# Nanobody substitutions at the surface of PilT

The target is the twitching motility protein PilT from Clostridia bacterium.

Target sequence: MLHLIYGAKGSGKTGKIIDMANDMVGKSDGEVVFLTDTDRYTFKLHYNIRLVNVKEYFIETPGALGGFIGGIMASNADVSHIYIDGIHRMTNMHFDDMEEFFEELDKIGKAHKVELVLTISSDVLPEYMHKYTLERA

Starting nanobody, numbered sequentially along the chain: QVQLQESGGGLVQSGGSLRLSCAASRNISSFRFVGWYRQAPGNQRELVASILRGGSIYYVDSVKGRFTISRDIAENTVYLQMNSLNPEDTAVYYCKGSMLEGGRRNRYWGKGTQVTVSS

The predicted pose of the binder on its target:
């Protein structure tokens, strides 16, 4: 199931998703992965979290990111949670144009019993996102 | 049929030690998660320590440095070594195991073992 943390730039989304990921370590019955586009957060995350900077794997499109997330799940059946900060920076695409990406991501997360938590840099969400779990930052 | 059984609880004076055991009826490596929880009278059951199949270990802040979780695959058992016990550690301690079986998350609990720490 997708859980979207939304709000304008500077609303605390990154701090919130980092805190959520850290709090999930120990509570989760599986491995926790955190995807970013920067190395800035390395020292803020619990060492049991698998931190992945997607820029090291040349991910620049929604299709590439979706495939990468699918590959993480395929390679490790013990992954239970994936936290993703910076979707629009990873894909070079605005969320208004990403409906299909979120639909496919929701499907694969449900199929593999993986909770997906993402930040969205906007106070106003397109209609298609209202079906997901929403949390204002 | 999956079963978890705790043992090793008892009465101990403050500053003392106990080792809890969680014996599994199935290969302990089949659990993606094994955790120790505790419940004091009037409180909710709380996670104390856990170990994932991949070896990652977690402790709640109140027990760090005093408690050690470990796994013995040959004995099919997860241990909780509890040192420097204080009365606030008094609780029923439960073992929980979790695994994926046919695409479902199944959770198993032991019946609990009482730990009582006297002043």
């Amino acid at each position: 199931m997708l859980h979207l943390i939304y709000g304008a730039k500077g609303s605390g989304k990154t701090g919130k998703i980092i805190d959520m990921a850290n709090d999930m370590v120990g509570k989760s019955d599986g491995e926790v992965v955190f995807l970013t586009d920067t190395d800035r957060y390395t020292f803020k995350l619990h060492y049991n979290i698998r931190l992945v900077n997607v820029k090291e794997y040349f991910i620049e499109t929604p299709g590439a990111l979706g495939g990468f997330i699918g590959g993480i799940m395929a390679s490790n059946a013990d992954v239970s949670h994936i936290y993703i900060d910076g979707i629009h920076r990873m894909t070079n695409m605005h969320f208004d144009d990403m409906e299909e990406f979120f639909e496919e991501l929701d499907k694969i997360g449900k199929a593999h019993k993986v909770e997906l938590v993402l930040t969205i840099s906007s106070d106003v969400l397109p209609e298609y996102m209202h079906k997901y779990t929403l949390e204002r930052a | 049929q999956v079963q978890l059984q705790e043992s090793g609880g008892g009465l101990v004076q403050s500053g003392g030690s106990l080792r809890l055991s969680c014996a599994a009826s199935r290969n302990i490596s089949s659990f993606r998660f094994v955790g120790w929880y505790r419940q004091a009278p009037g409180n909710q059951r709380e996670l104390v320590a856990s170990i994932l199949r991949g070896g990652s270990i977690y402790y709640v802040d109140s027990v760090k440095g005093r408690f050690t979780i470990s796994r013995d695959i040959a004995e099919n058992t997860v241990y909780l070594q509890m040192n420097s016990l204080n009365p606030e550690d008094t609780a029923v301690y439960y073992c929980k195991g979790s695994m994926l079986e046919g695409g479902r998350r199944n959770r198993y609990w032991g019946k609990g073992t009482q730990v009582t720490v006297s002043s």

All structures and binding outcomes here are computational predictions, not measurements.

## The CDR loops and the target's 25–31 stretch

What does Y58N do in CDR2, where the tyrosine lies against the target's V25 and G26? Predicted affinity falls, and the starting design remains the running best. The variant cannot be placed reliably on the target, perhaps because a small amide covers less of this loop than an aromatic ring.

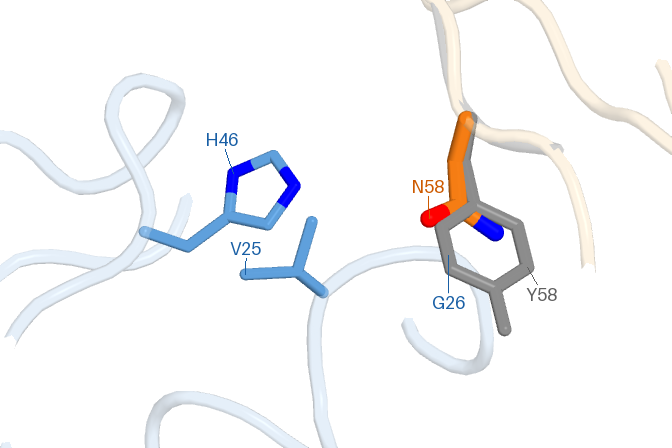
Y58N overlaid on the earlier pose near target V25, G26 and H46, with the old side chain gray, the new one orange and target residues blue. Throughout, dashed lines are the polar contacts of just the one model drawn; a bond that most other predictions lack is treated as absent in the text.

How do G54N and R105K fare, replacing a CDR2 glycine that grazes target E31 and a CDR3 arginine hydrogen-bonded to the backbone of target K113? The pair is predicted to be beneficial and is carried forward. N54 hydrogen-bonds to E31, while K105 keeps the backbone bond and nestles against K113. The binder's R32 gains a salt bridge to target D29, though its S98 loses a hydrogen bond there. Either substitution could be responsible.

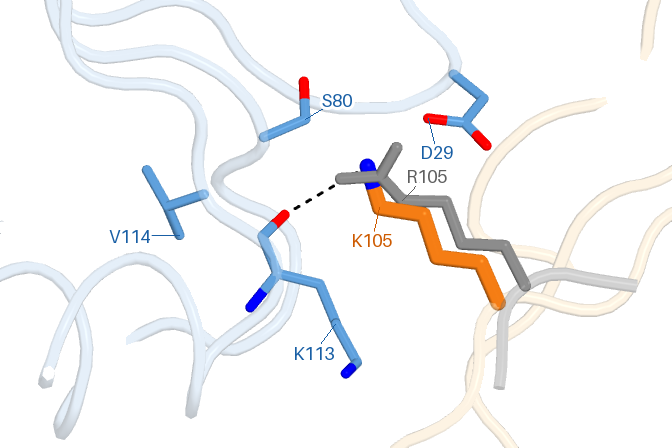
R105K beside target D29, S80, K113 and V114.

What happens with R32W and R53Q? In CDR1, R32 bonds to the backbone of target D29 and A77, pairs with D29's charge and touches D78, while R53 in CDR2 forms a salt bridge with D78. Predicted affinity falls sharply, and no dependable pose emerges. Removing two positive charges beside two aspartates is a plausible cause, as is tryptophan's bulk.

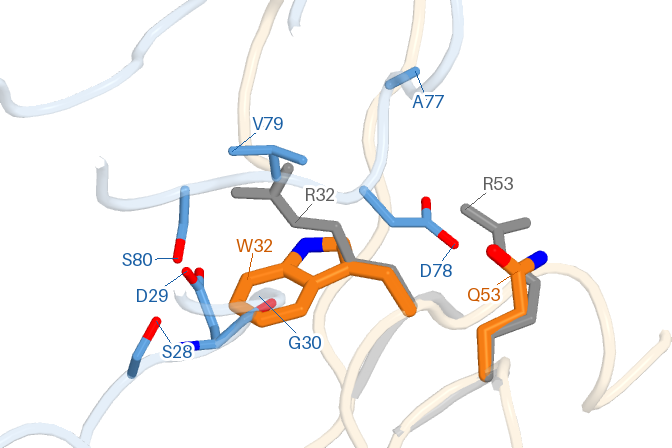
R32W and R53Q overlaid on the earlier pose near target D29, A77 and D78.

What comes of S56Y, at a CDR2 serine that only brushes target N48? The variant scores far above the running best and replaces it. Y56 rests against target V25, H46 and Y47, probably covering surface that serine cannot reach.

The whole binder also settles differently. Its framework L47 meets target K27, S50 bonds to the backbone of target G26, and N54 bonds to target N48. R32 gives up its bonds to D29 and A77, and K105 now sits by D29 and D78.

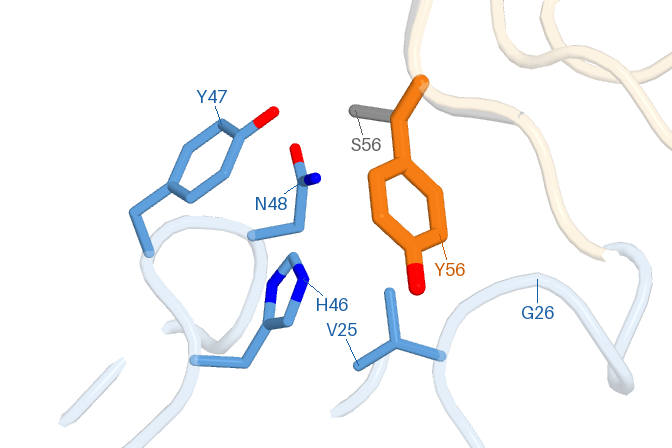
S56Y near target V25, H46, Y47 and N48, with the old binder overlaid on the new pose.

## Around target D29 and D78

What is the effect of F33R with K105F? F33 in CDR1 lies against target S28 and D29, while K105 bonds to D29's backbone and forms salt bridges with D29 and D78. The pair is predicted to be strongly deleterious, and the model finds no convincing placement. Lost ring packing at 33 could explain it, but this trial cannot separate the substitutions.

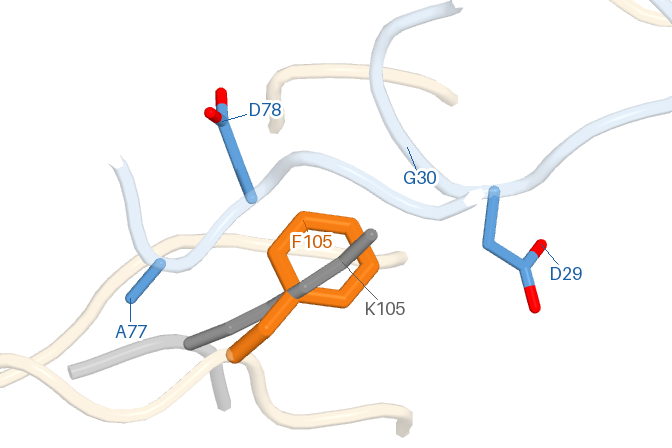
K105F beside target D29, G30, A77 and D78.

How does R32K compare, now that the arginine just leans on target D78? It is predicted to be neutral, so the running best keeps R32. Lysine preserves the contact and adds a salt bridge to D78, but an exposed ion pair may gain little over interactions with water.

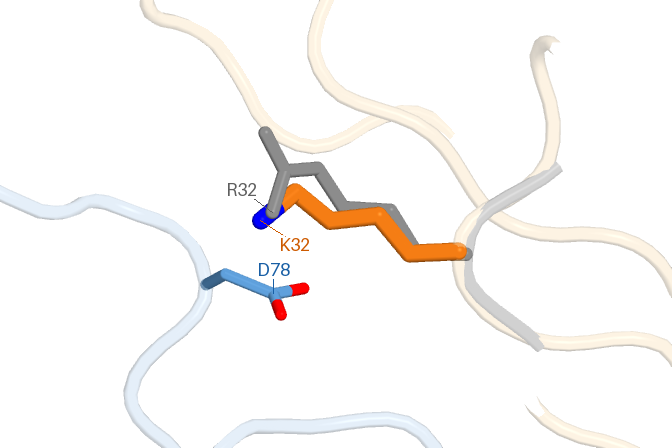
R32K next to target D78.

What follows from S50E and R107S, where CDR2's S50 bonds to the backbone of target G26 and CDR3's R107 forms a salt bridge with target D29? Predicted affinity falls steeply, and the binder's position becomes uncertain. Glutamate may crowd the backbone that serine approaches, and a serine at 107 cannot pair with D29's charge. Their separate costs are unknown.

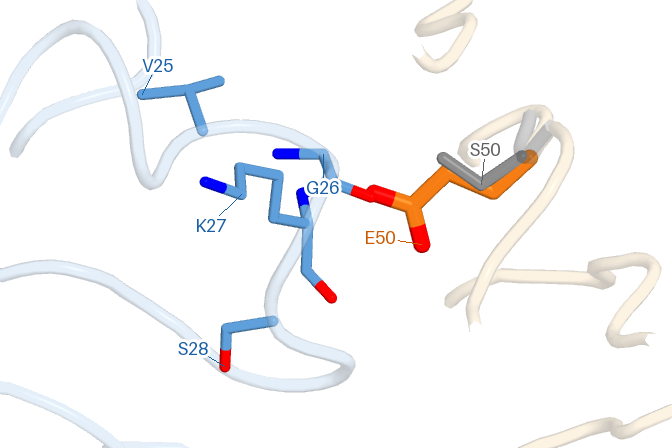
S50E overlaid on the earlier pose along target V25, G26, K27 and S28.

## CDR3 and the target's A77–D78 loop

What does K105T do in place of the lysine linking target D29 and D78? It scores far below the running best. T105 hydrogen-bonds to D78 and to the backbone of A77 and D78, but no longer reaches D29, and the binder's L100 loses touch with A77. The new bonds apparently do not make up for a side chain that spans both target loops.

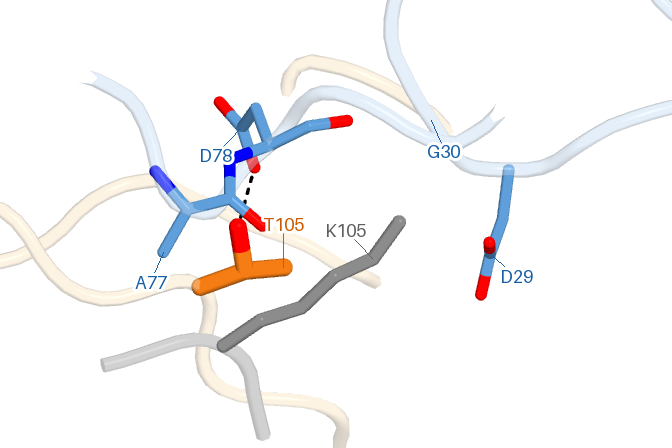
K105T among target D29, G30, A77 and D78.

How does S98F fare, given that the serine bonds to the backbone of target D29? It is predicted to be highly deleterious. F98 lies against target D78, and the binder's K105 loses its hold on D29 while moving against A77 and D78. The ring probably both removes a useful hydroxyl and displaces a neighbor.

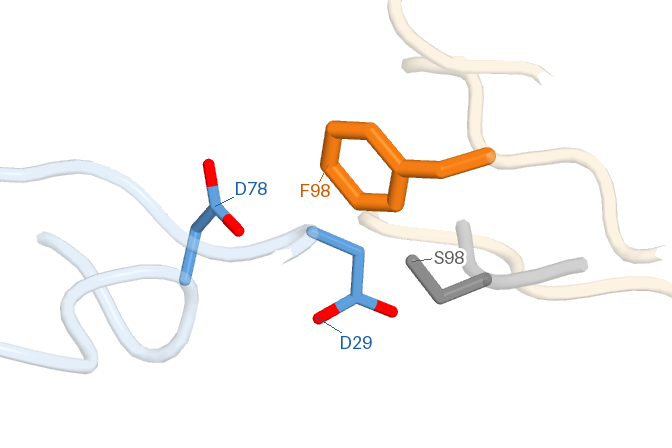
S98F with target D29 and D78.

What about L100K and G103K, where the leucine covers target A77 and D78 and the glycine skims A77? Together they score below the running best. K100 retains only D78, K103 still hardly meets the target, and the binder's K105 loses its salt bridge to D78. Leucine may suit alanine's methyl group better than lysine does, though G103K could also contribute.

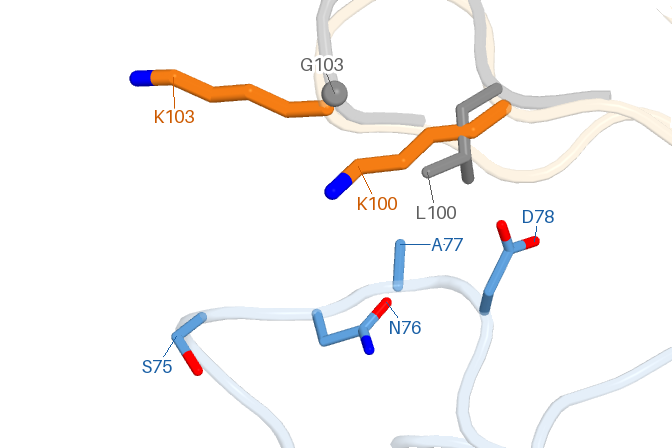
L100K and G103K near target S75, N76, A77 and D78.

And what if L100K comes with K105G, changing the leucine on target A77 and D78 and the lysine between D29 and D78? Again, predicted affinity falls. K100 only grazes target N76 and D78, and G105 does the same at A77 and D78. Lost side-chain contact probably matters, but the contacts do not explain why this pair fares less badly than K105T alone.

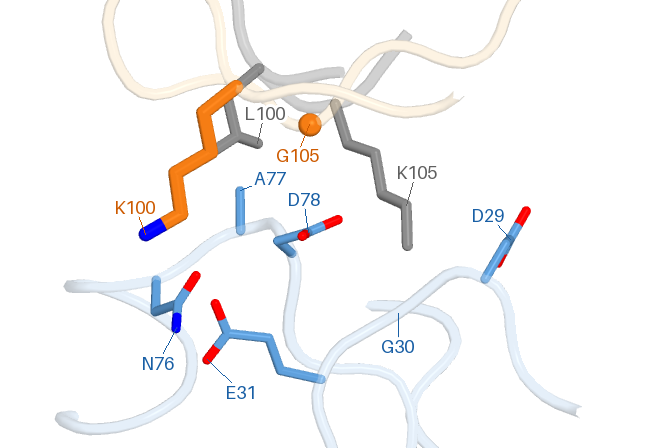
K105G and L100K near target D29, N76, A77 and D78.

## The target's H46 patch and the residues around D29

Where do Y56L and K96R lead? Y56 covers target V25, H46 and Y47, and K96 in CDR3 lies against target D29 and forms a salt bridge with it. The variant lands far below the running best in predicted affinity. R96 keeps the bridge without the close packing, while L56 makes only glancing contact with V25, H46 and N48. Given the earlier result for S56Y, the missing ring is the likelier cause, though it is not isolated here.

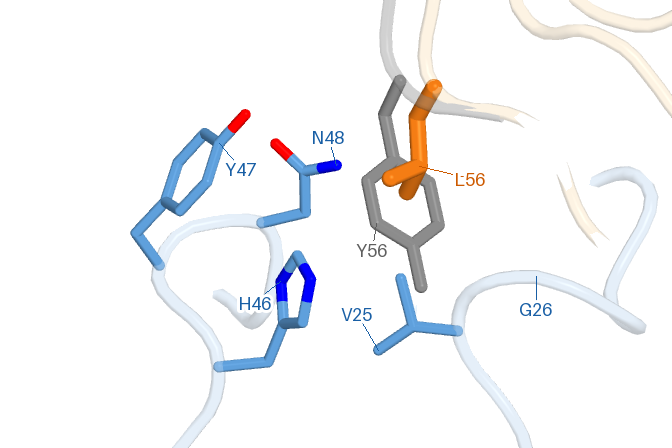
Y56L near target V25, H46, Y47 and N48.

What results from F33K and K96N, replacing the ring on target S28 and D29 and the lysine paired with D29? The combination is predicted to be severely deleterious. K33 forms its own bridge to D29 and bonds to the backbone of target G26 and S28, but N96 makes no lasting contact. The binder repositions, losing the hydrogen bonds from its S50 and N54. Both trials that put a positive charge at 33 fare badly, suggesting the ring matters, although each includes a second substitution.

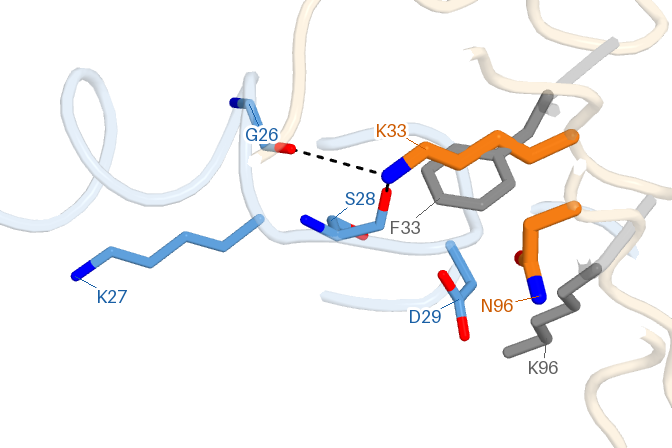
F33K and K96N along target G26, K27, S28 and D29.

What do R32K and K105F do together, with R32 touching target D78 and K105 bridging D29 and D78? Predicted affinity rises, and both enter the running best. F105 spreads across target D29, G30, A77 and D78. K32 lies against target G30, E31 and D78, forming salt bridges with both acids, and the binder's S98 bonds to D29.

Since R32K alone is neutral, the gain appears to need F105, whose ring may cover both loops while K32 supplies nearby charge. That also casts suspicion on F33R in the earlier pairing with K105F.

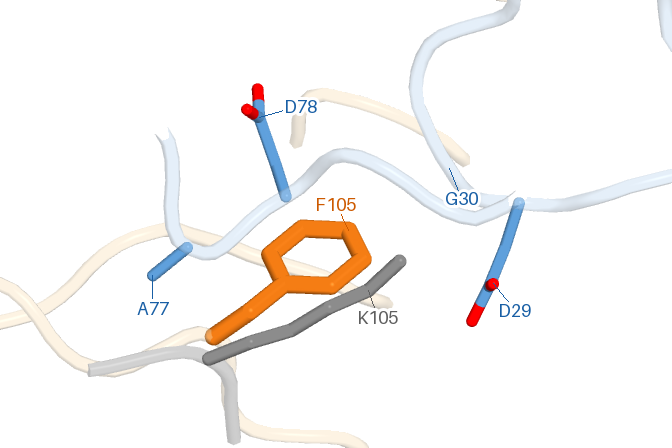
K105F against target D29, G30, A77 and D78.

How do K96N and F105K compare, exchanging the lysine paired with target D29 and the ring across D29, G30, A77 and D78? They score below the running best. N96 scarcely reaches D29. K105 recovers its bridges to both aspartates, but the binder's K32 loses target G30 and E31. The return to lysine could account for the decline by itself, leaving the cost of K96N unclear.

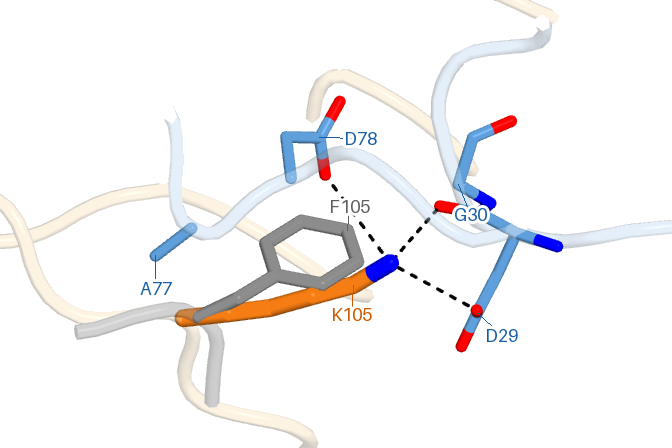
F105K among target D29, G30, A77 and D78.

What does R104Y change, at a CDR3 arginine in faint contact with target A77? Predicted affinity holds about level, and R104 stays. Tyrosine is just as peripheral, so neither side chain seems to contribute much.

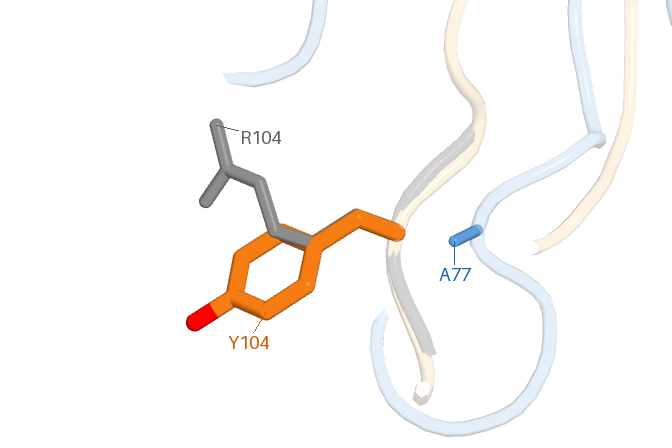
R104Y near target A77.

## What this surface of PilT asks of a binder

The best design carries R32K, G54N, S56Y and R105F relative to the start. It has a confidently modelled interface and far higher predicted affinity.

Final sequence: QVQLQESGGGLVQSGGSLRLSCAASRNISSFKFVGWYRQAPGNQRELVASILRNGYIYYVDSVKGRFTISRDIAENTVYLQMNSLNPEDTAVYYCKGSMLEGGRFNRYWGKGTQVTVSS

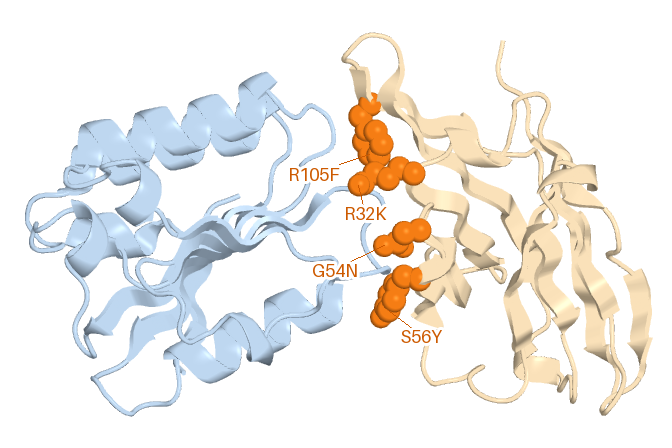
The final complex, with the target pale blue, the binder pale orange and side chains that differ from the start as orange spheres.

The predictions favor aromatic rings lying against the target's loops. The clearest case is binder Y56 on target V25 and H46, supported by Y58 on G26 and K27, F33 on S28 and D29, and F105 spanning D29, G30, A77 and D78. Binder L100 adds nonpolar cover over A77.

They also favor positive charges beside those rings: binder K96 and R107 at target D29, and K32 at E31 and D78, though these rest on combined substitutions. Small polar side chains complete the interface, with binder S50 bonding to target G26's backbone, N54 to N48, and S98 to D29.

The models argue against shrinking the rings at 56 and 58, adding bulk at 98, or shortening 105. More tentatively, they disfavor charges at 33, 50 and 100. An extra salt bridge or hydrogen bond is no guarantee of higher predicted affinity here, especially when it comes at the expense of packing.